Side-chain choices in a minibinder for FliT

A lone tyrosine sits at one end of a long, mostly helical binding site on the flagellar protein FliT from Gammaproteobacteria, the target of this 93-residue minibinder. Every structure and change in binding described here is a computer's prediction, not an experimental observation.

Target sequence: MPDLRNEIIRLTQRIMVSLGGEDENLTTALIDERRAVIDTLIAHRDPQVDYREFVKQVSELDAQIVDTLSQHKNEVAESISLLSRSSKALASYNKNRGEF

Starting binder sequence: SDQEREEEREEEGLSPEEREILRRKNRLKRKKLRIKKITLRLIDKSRGLVPKKSVERLVESMKGNPELHEKAKELLAKRPAQRRAILGEDEEQ

Here is the predicted structure of the unmutated complex.
């Protein structure tokens, strides 16, 4: 069996990279695949292995994924707000010009 | 399709500047939906590995969509089993 810890770490890194793209189906498929490998790890847990550093590493990567998602959400909200203001200003300007 | 015709209708009569603003706004709306989908999948599939404070911040950022916010809170309230199962801590009772 390949080392499932390394596979989970690699899948987590791939999830992070995929956030920079536009393919949400890839991102969610990676999340699903990682869950399946995590379930396999739990089912075949080796009591002689110390998992603390692995859990810490994955948790830190997941915190970065969450922070990236939160940052992207805030940036999109701000960009939509700015474009809505620009759209309203431009429509007002064009309307006033057309009237006179 | 009716959606494609409606989108084309939205662009009709717009200046080039207005059309570009609309196109950028629509791209951002699609990105917003992508982020929502990924966020819910991550919370649902990984709730036991993501640090609780990080997930709490993400859930609170969803307050502008009450259905999404309540779903995310429900997923967050479930105890994280993955971390404890991997560490073996649940079996020391």
């Amino acid at each position: 069996m390949p080392d499932l810890r390394n596979e989970i770490i690699r899948l987590t890194q791939r999830i992070m990279v995929s956030l920079g793209g536009e393919d949400e189906n890839l991102t969610t498929a990676l999340i699903d695949e990682r869950r399946a490998v995590i379930d396999t790890l739990i089912a075949h847990r080796d009591p002689q292995v110390d998992y603390r550093e692995f859990v810490k590493q994955v948790s830190e990567l997941d915190a970065q994924i969450v922070d990236t998602l939160s940052q992207h959400k805030n940036e999109v909200a701000e960009s939509i707000s700015l474009l809505s203001r620009s759209s309203k200003a431009l429509a007002s300007y064009n309307k006033n010009r057309g009237e006179f | 399709s009716d959606q494609e015709r409606e989108e084309e209708r939205e662009e009709e009569g717009l200046s080039p500047e207005e059309r570009e603003i609309l196109r950028r706004k629509n791209r951002l709306k699609r990105k917003k939906l992508r982020i929502k989908k990924i966020t819910l999948r991550l919370i649902d599939k990984s709730r036991g590995l993501v640090p609780k404070k990080s997930v709490e911040r993400l859930v609170e950022s969803m307050k502008g969509n009450p259905e999404l916010h309540e779903k995310a809170k429900e997923l967050l309230a479930k105890r994280p089993a993955q971390r404890r199962a991997i560490l073996g801590e649940d079996e020391e009772q």

Substitutions are always in the binder. Each candidate is compared with the parent sequence, meaning the best design up to that point.

How do I38K and T39L, neighbours in helix 2, affect the design?

Prediction: The candidate ranks worse and is dropped. I38 lies against target L19, E24, T27 and L69, whereas lysine keeps only E24, forming a salt bridge. Position 39 goes from grazing target L69 to meeting H72 and K73, and the binder sits differently. A charge probably suits the partly nonpolar patch around 38 poorly.

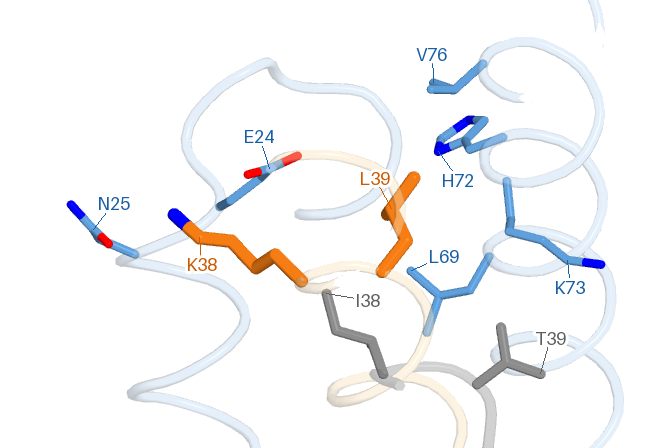
I38K and T39L near target E24, L69, H72 and K73, with old side chains gray, new ones orange and target residues blue. Dashes in these pictures mark polar contacts in a single prediction; some don't hold up in repeat predictions, and the text doesn't count them.

What follows from shortening two helix 2 side chains with I21V and L28A?

Prediction: The ranking is about level, so the parent sequence stays. V21 retains target S86 and S87 and adds L83 and L90. A28 keeps target I80 but gives up V76 and S79. Binder K32 now reaches target V76 and I80, which may compensate.

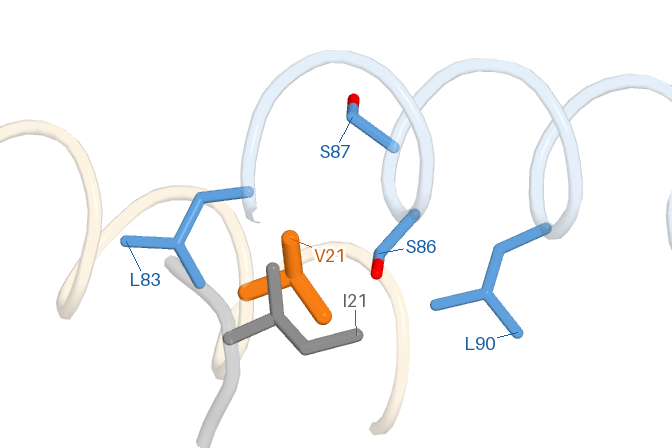
I21V beside target L83, S86, S87 and L90.

How do L49R and P51W fare in the loop after helix 2?

Prediction: They make little difference and are not kept. Arginine loses the leucine's contact with target I38 and its backbone hydrogen bond to S59. Tryptophan trades the proline's partners, target S59 and A63, for I38, V58 and a hydrogen bond to D62. The large ring may replace what the leucine supplied.

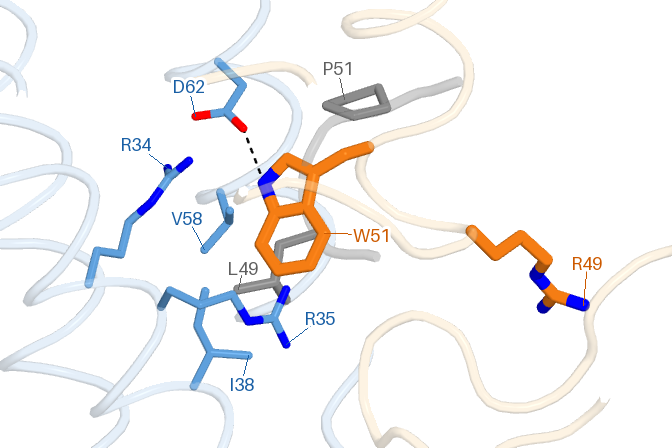
P51W and L49R with target I38, V58 and D62.

What happens with L42K in helix 2 and L87P in helix 4?

Prediction: This is a large predicted loss, and no reliable complex emerges. In the parent sequence, L42 rests on target I31, while L87 meets target Y51, R52 and V55 and makes a backbone hydrogen bond to R45. Burying a charge or distorting a helix with proline could each be responsible.

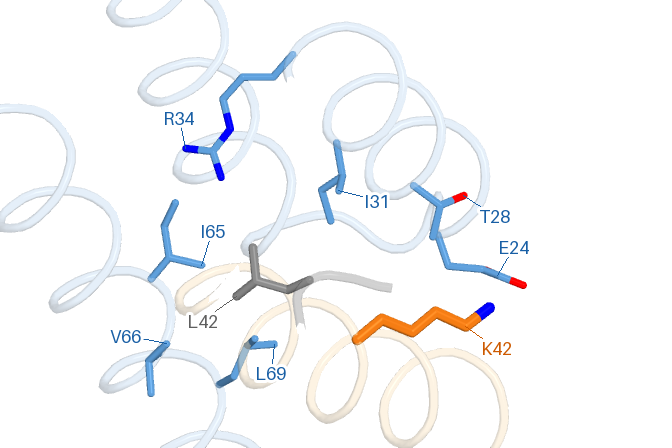
L42K superimposed near target I31, I65, V66 and L69.

Do R24A and D44E, both in helix 2, change the ranking?

Prediction: It barely moves, and neither is retained. Alanine touches target L83 as arginine does, and either acid at 44 only brushes target R35. Binder Q82 loses target I38 without evident cost. The long, charged side chain at 24 appears dispensable.

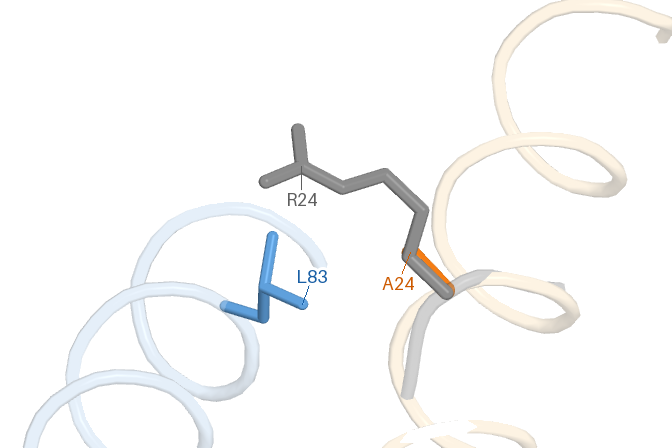
R24A next to target L83.

Where does a candidate with L28S and K36E in helix 2 rank?

Prediction: It scores above the parent sequence, and both substitutions carry forward. L28 touches target V76, S79 and I80; serine keeps I80 and hydrogen bonds to S79, while binder K32 takes over V76. Position 36 has no lasting target contact before or after, though glutamate might ease repulsion within this very basic helix. Either substitution could supply the gain.

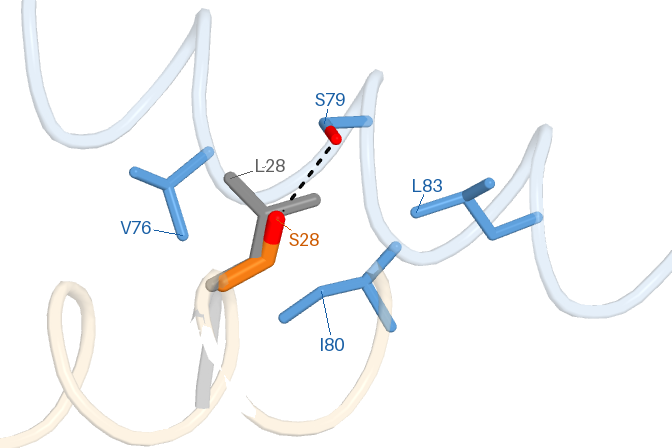
L28S among target V76, S79, I80 and L83.

What is the effect of S54D in helix 3 with I86Y in helix 4?

Prediction: The pair scores below the parent sequence. S54 lies on target V66, but aspartate only skims S59. I86 nestles among target I42, Y51, F54 and V55, with a backbone hydrogen bond to R45; tyrosine retains just a faint touch on R45. Plausibly, charge is unwelcome beside the valine and the ring is too bulky for the isoleucine's niche.

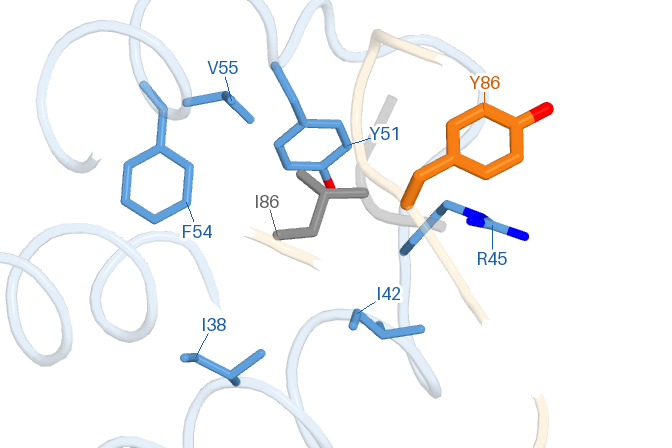
I86Y with target I42, R45, Y51, F54 and V55.

How does the design respond to I35M in helix 2 and Q82V in helix 4?

Prediction: It ranks far worse, with no dependable placement on FliT. In the parent sequence, I35 contacts target H72 and K73, and Q82 contacts target I38. These contacts do not explain so large a fall from fairly mild substitutions.

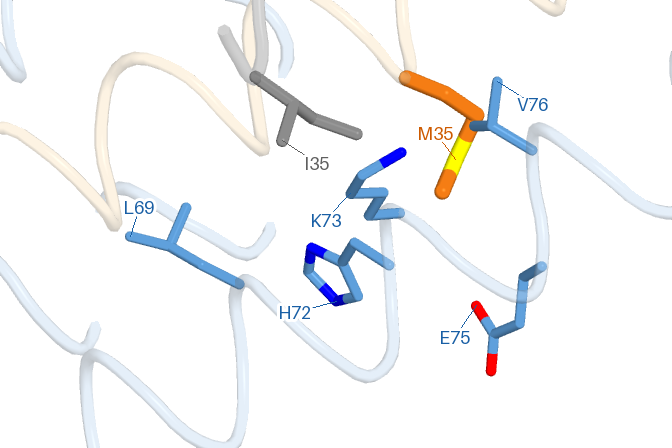
I35M superimposed near target L69, H72 and K73.

What comes of I38L in helix 2 together with L58V in helix 3?

Prediction: The result is a predicted gain, and this candidate becomes the parent sequence. Leucine keeps target T27 but leaves E24 and L69, and valine draws back from target V66. Elsewhere, binder K25 reaches target I80, binder L42 reaches target I65, and binder R34 forms a salt bridge with target E24, although S28 loses its hydrogen bond. Since both substituted residues touch less, the benefit may come from helix 2 settling differently.

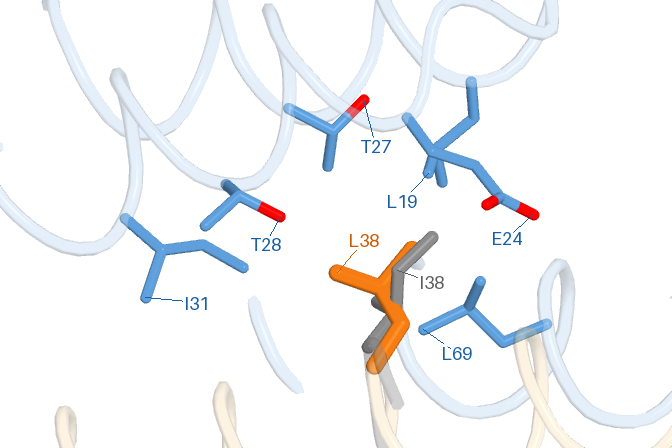
I38L near target E24, T27, I31 and L69.

How do V50R in the loop and L87F in helix 4 compare with the parent sequence?

Prediction: They rank worse and are discarded. V50 touches target D62; arginine adds a salt bridge and hydrogen bond there and reaches V66. Phenylalanine, however, keeps target V55 while losing R45, Y51 and R52, and the salt bridge from binder R57 to target D67 disappears. These losses seem to outweigh the new pairing.

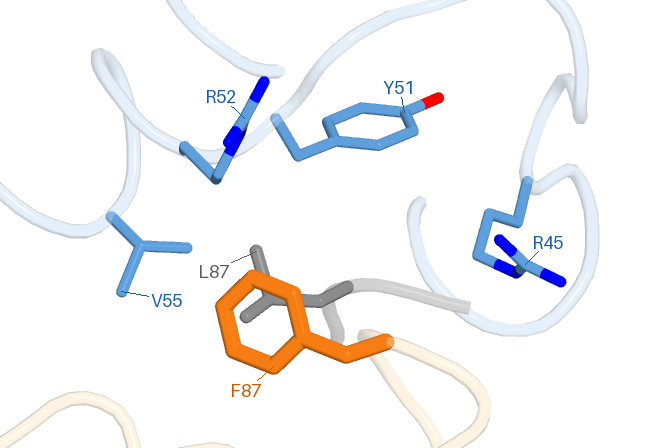
L87F beside target R45, Y51, R52 and V55.

What do K32W and L38H do in helix 2?

Prediction: The candidate scores far below the parent sequence. The binder docks differently, with position 32 moving from target K73 and I80 to V66 and L69, and position 38 from target T27 to I31 and R35. One or both rings may fit the original arrangement poorly.

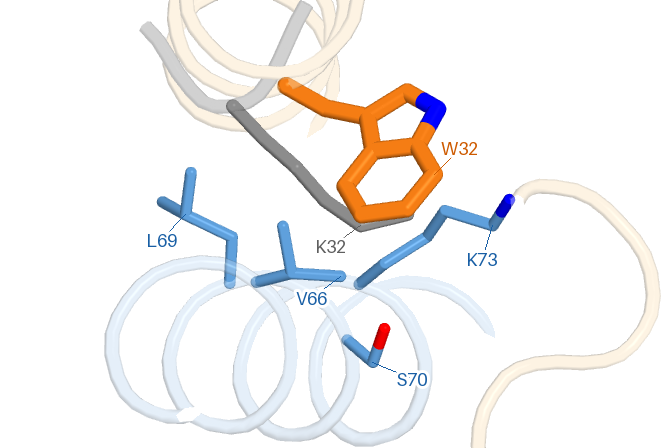
K32W with target V66, L69, S70 and K73.

What results from I35H and L38P, a turn apart in helix 2?

Prediction: A large predicted loss follows, leaving the binder's position uncertain. In the parent sequence, I35 sits against target L69, H72 and K73, and L38 against target T27. Histidine is more polar than isoleucine, and proline probably disrupts the helix that presents both side chains.

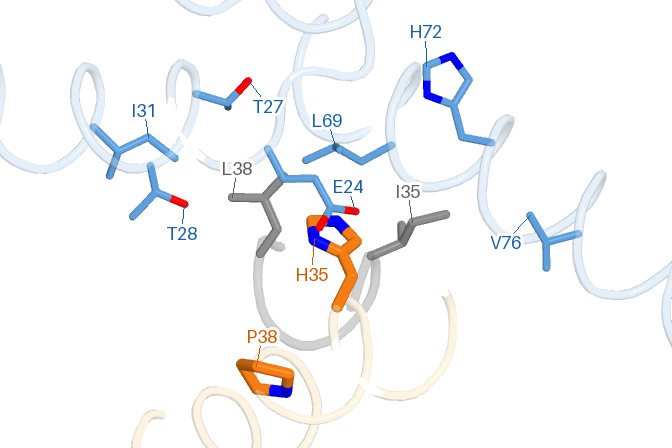
I35H and L38P superimposed near target T27, L69 and H72.

How does K32L in helix 2 perform alongside P51V in the loop?

Prediction: The two designs roughly tie, and the parent sequence stands. Leucine preserves the lysine's contacts with target K73 and I80 and adds V76, suggesting that a hydrocarbon chain suffices here. Valine keeps the proline's contact with target S59 but loses A63.

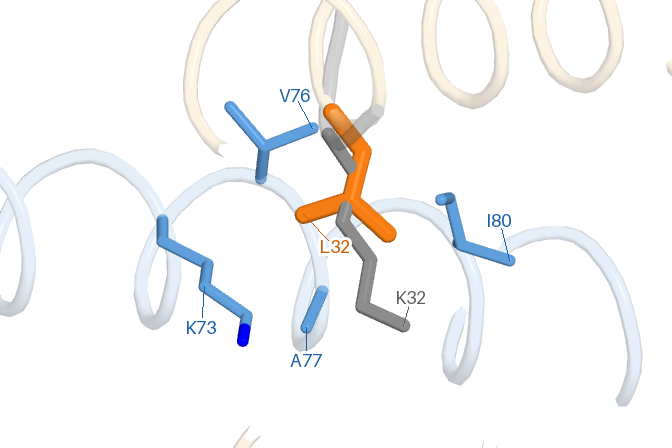
K32L among target K73, V76, A77 and I80.

What about the aromatic pair R41F in helix 2 and R79Y in helix 4?

Prediction: There is no clear change, and neither is adopted. Phenylalanine forfeits the arginine's salt bridge to target D32 but lies across T28, I31 and D32. Binder K45 now pairs with that aspartate, perhaps making up the difference. Neither residue at 79 consistently reaches FliT.

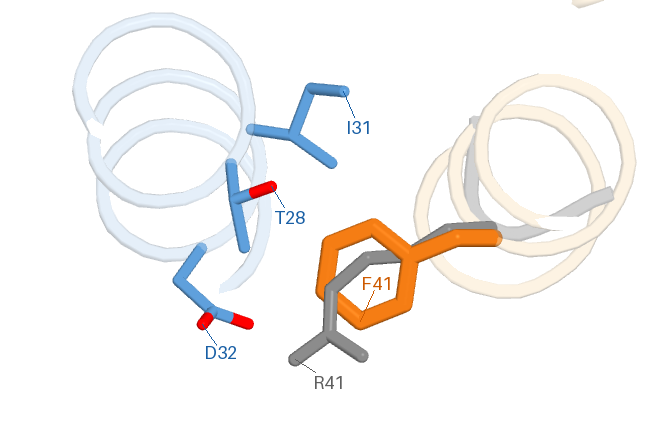
R41F beside target T28, I31 and D32.

Where do K31Y and S46D in helix 2 leave the design?

Prediction: It scores about even, so the parent sequence remains. Tyrosine keeps target V76 but loses the lysine's salt bridge to E22. Aspartate gives up the serine's hydrogen bond to target R34 and sits near the similarly charged D62. The contacts do not explain why this is tolerated.

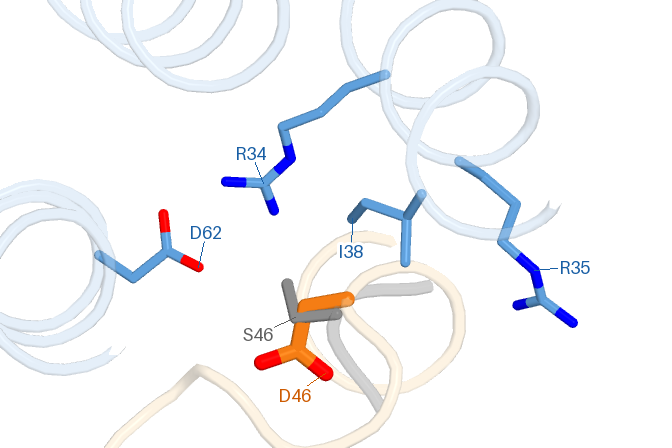
S46D near target R34, R35 and D62.

What is the outcome of K25M with L38P in helix 2?

Prediction: The candidate ranks far worse and yields no trustworthy complex. K25 lies along target I80 and L83 and donates a hydrogen bond to S84, which methionine's side chain cannot do. Proline again replaces the leucine facing target T27, making helix disruption a likely cause, though L38P is never tested alone.

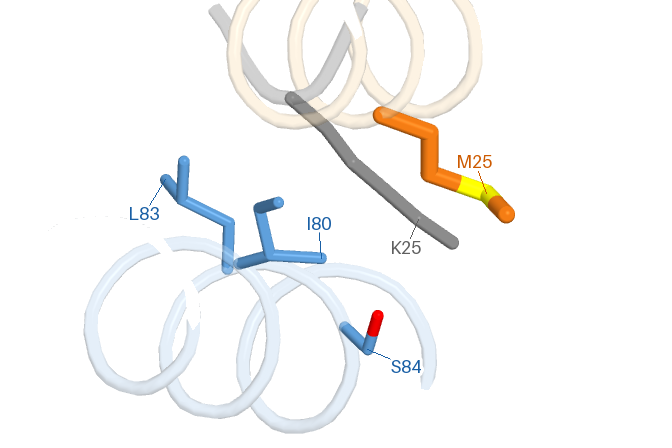
K25M superimposed near target I80, L83 and S84.

How do E36K and L38Q in helix 2 turn out?

Prediction: They score far below the parent sequence, without a well-defined binding mode. In that parent, E36 forms a salt bridge with target K73, which a lysine would be expected to repel. Glutamine puts a polar amide where leucine meets target T27. Either change, or both, may matter.

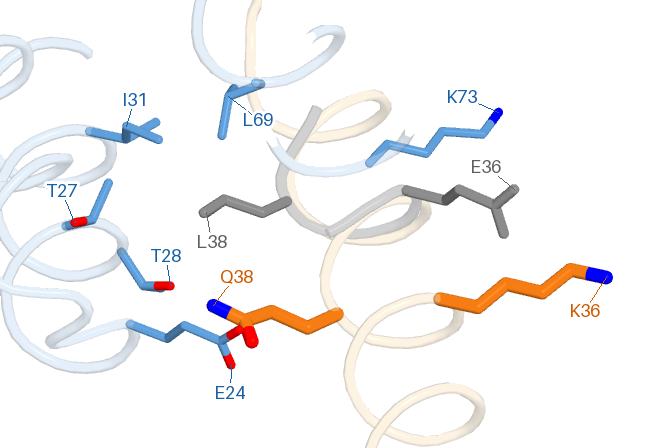
L38Q and E36K superimposed near target T27, L69 and K73.

The best design overall carries L28S, K36E, I38L and L58V. It ranks far better than the start, and its interface is predicted with confidence.

Final binder sequence: SDQEREEEREEEGLSPEEREILRRKNRSKRKKLRIEKLTLRLIDKSRGLVPKKSVERVVESMKGNPELHEKAKELLAKRPAQRRAILGEDEEQ

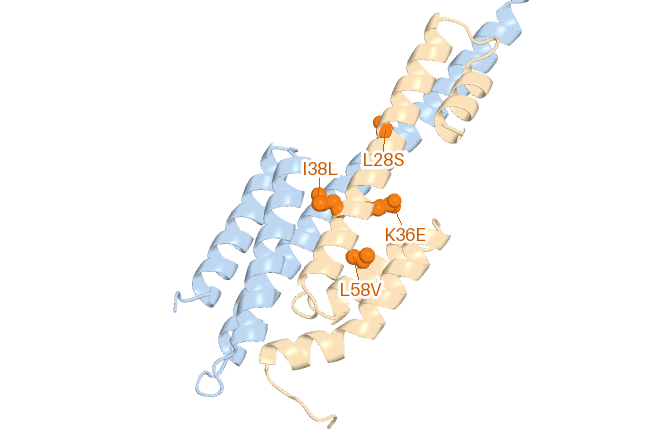
The whole final complex, with FliT pale blue, the binder pale orange and side chains that differ from the start as orange spheres.

For this target, the predictions favor an unbroken helix 2 with aliphatic side chains at its centre: I35 against target L69, H72 and K73, L38 against target T27, and L42 against target I31 and I65. They also favor aliphatic I86 and L87 at the target patch around I42, Y51 and V55. Serine at 28, glutamate at 36 and valine at 58 belong to the favored combination, along with salt bridges from binder R34 and R57 to target E24 and D67, respectively. Binder positions 21, 24, 31, 41, 44, 46, 49, 51 and 79 accept the alternatives tried.

Because substitutions come in pairs, individual preferences remain inferences. The predictions argue against polar or charged residues at 38 and 42, proline within the contacting helices, aromatic rings at 86 and 87, and replacing the isoleucine at 35.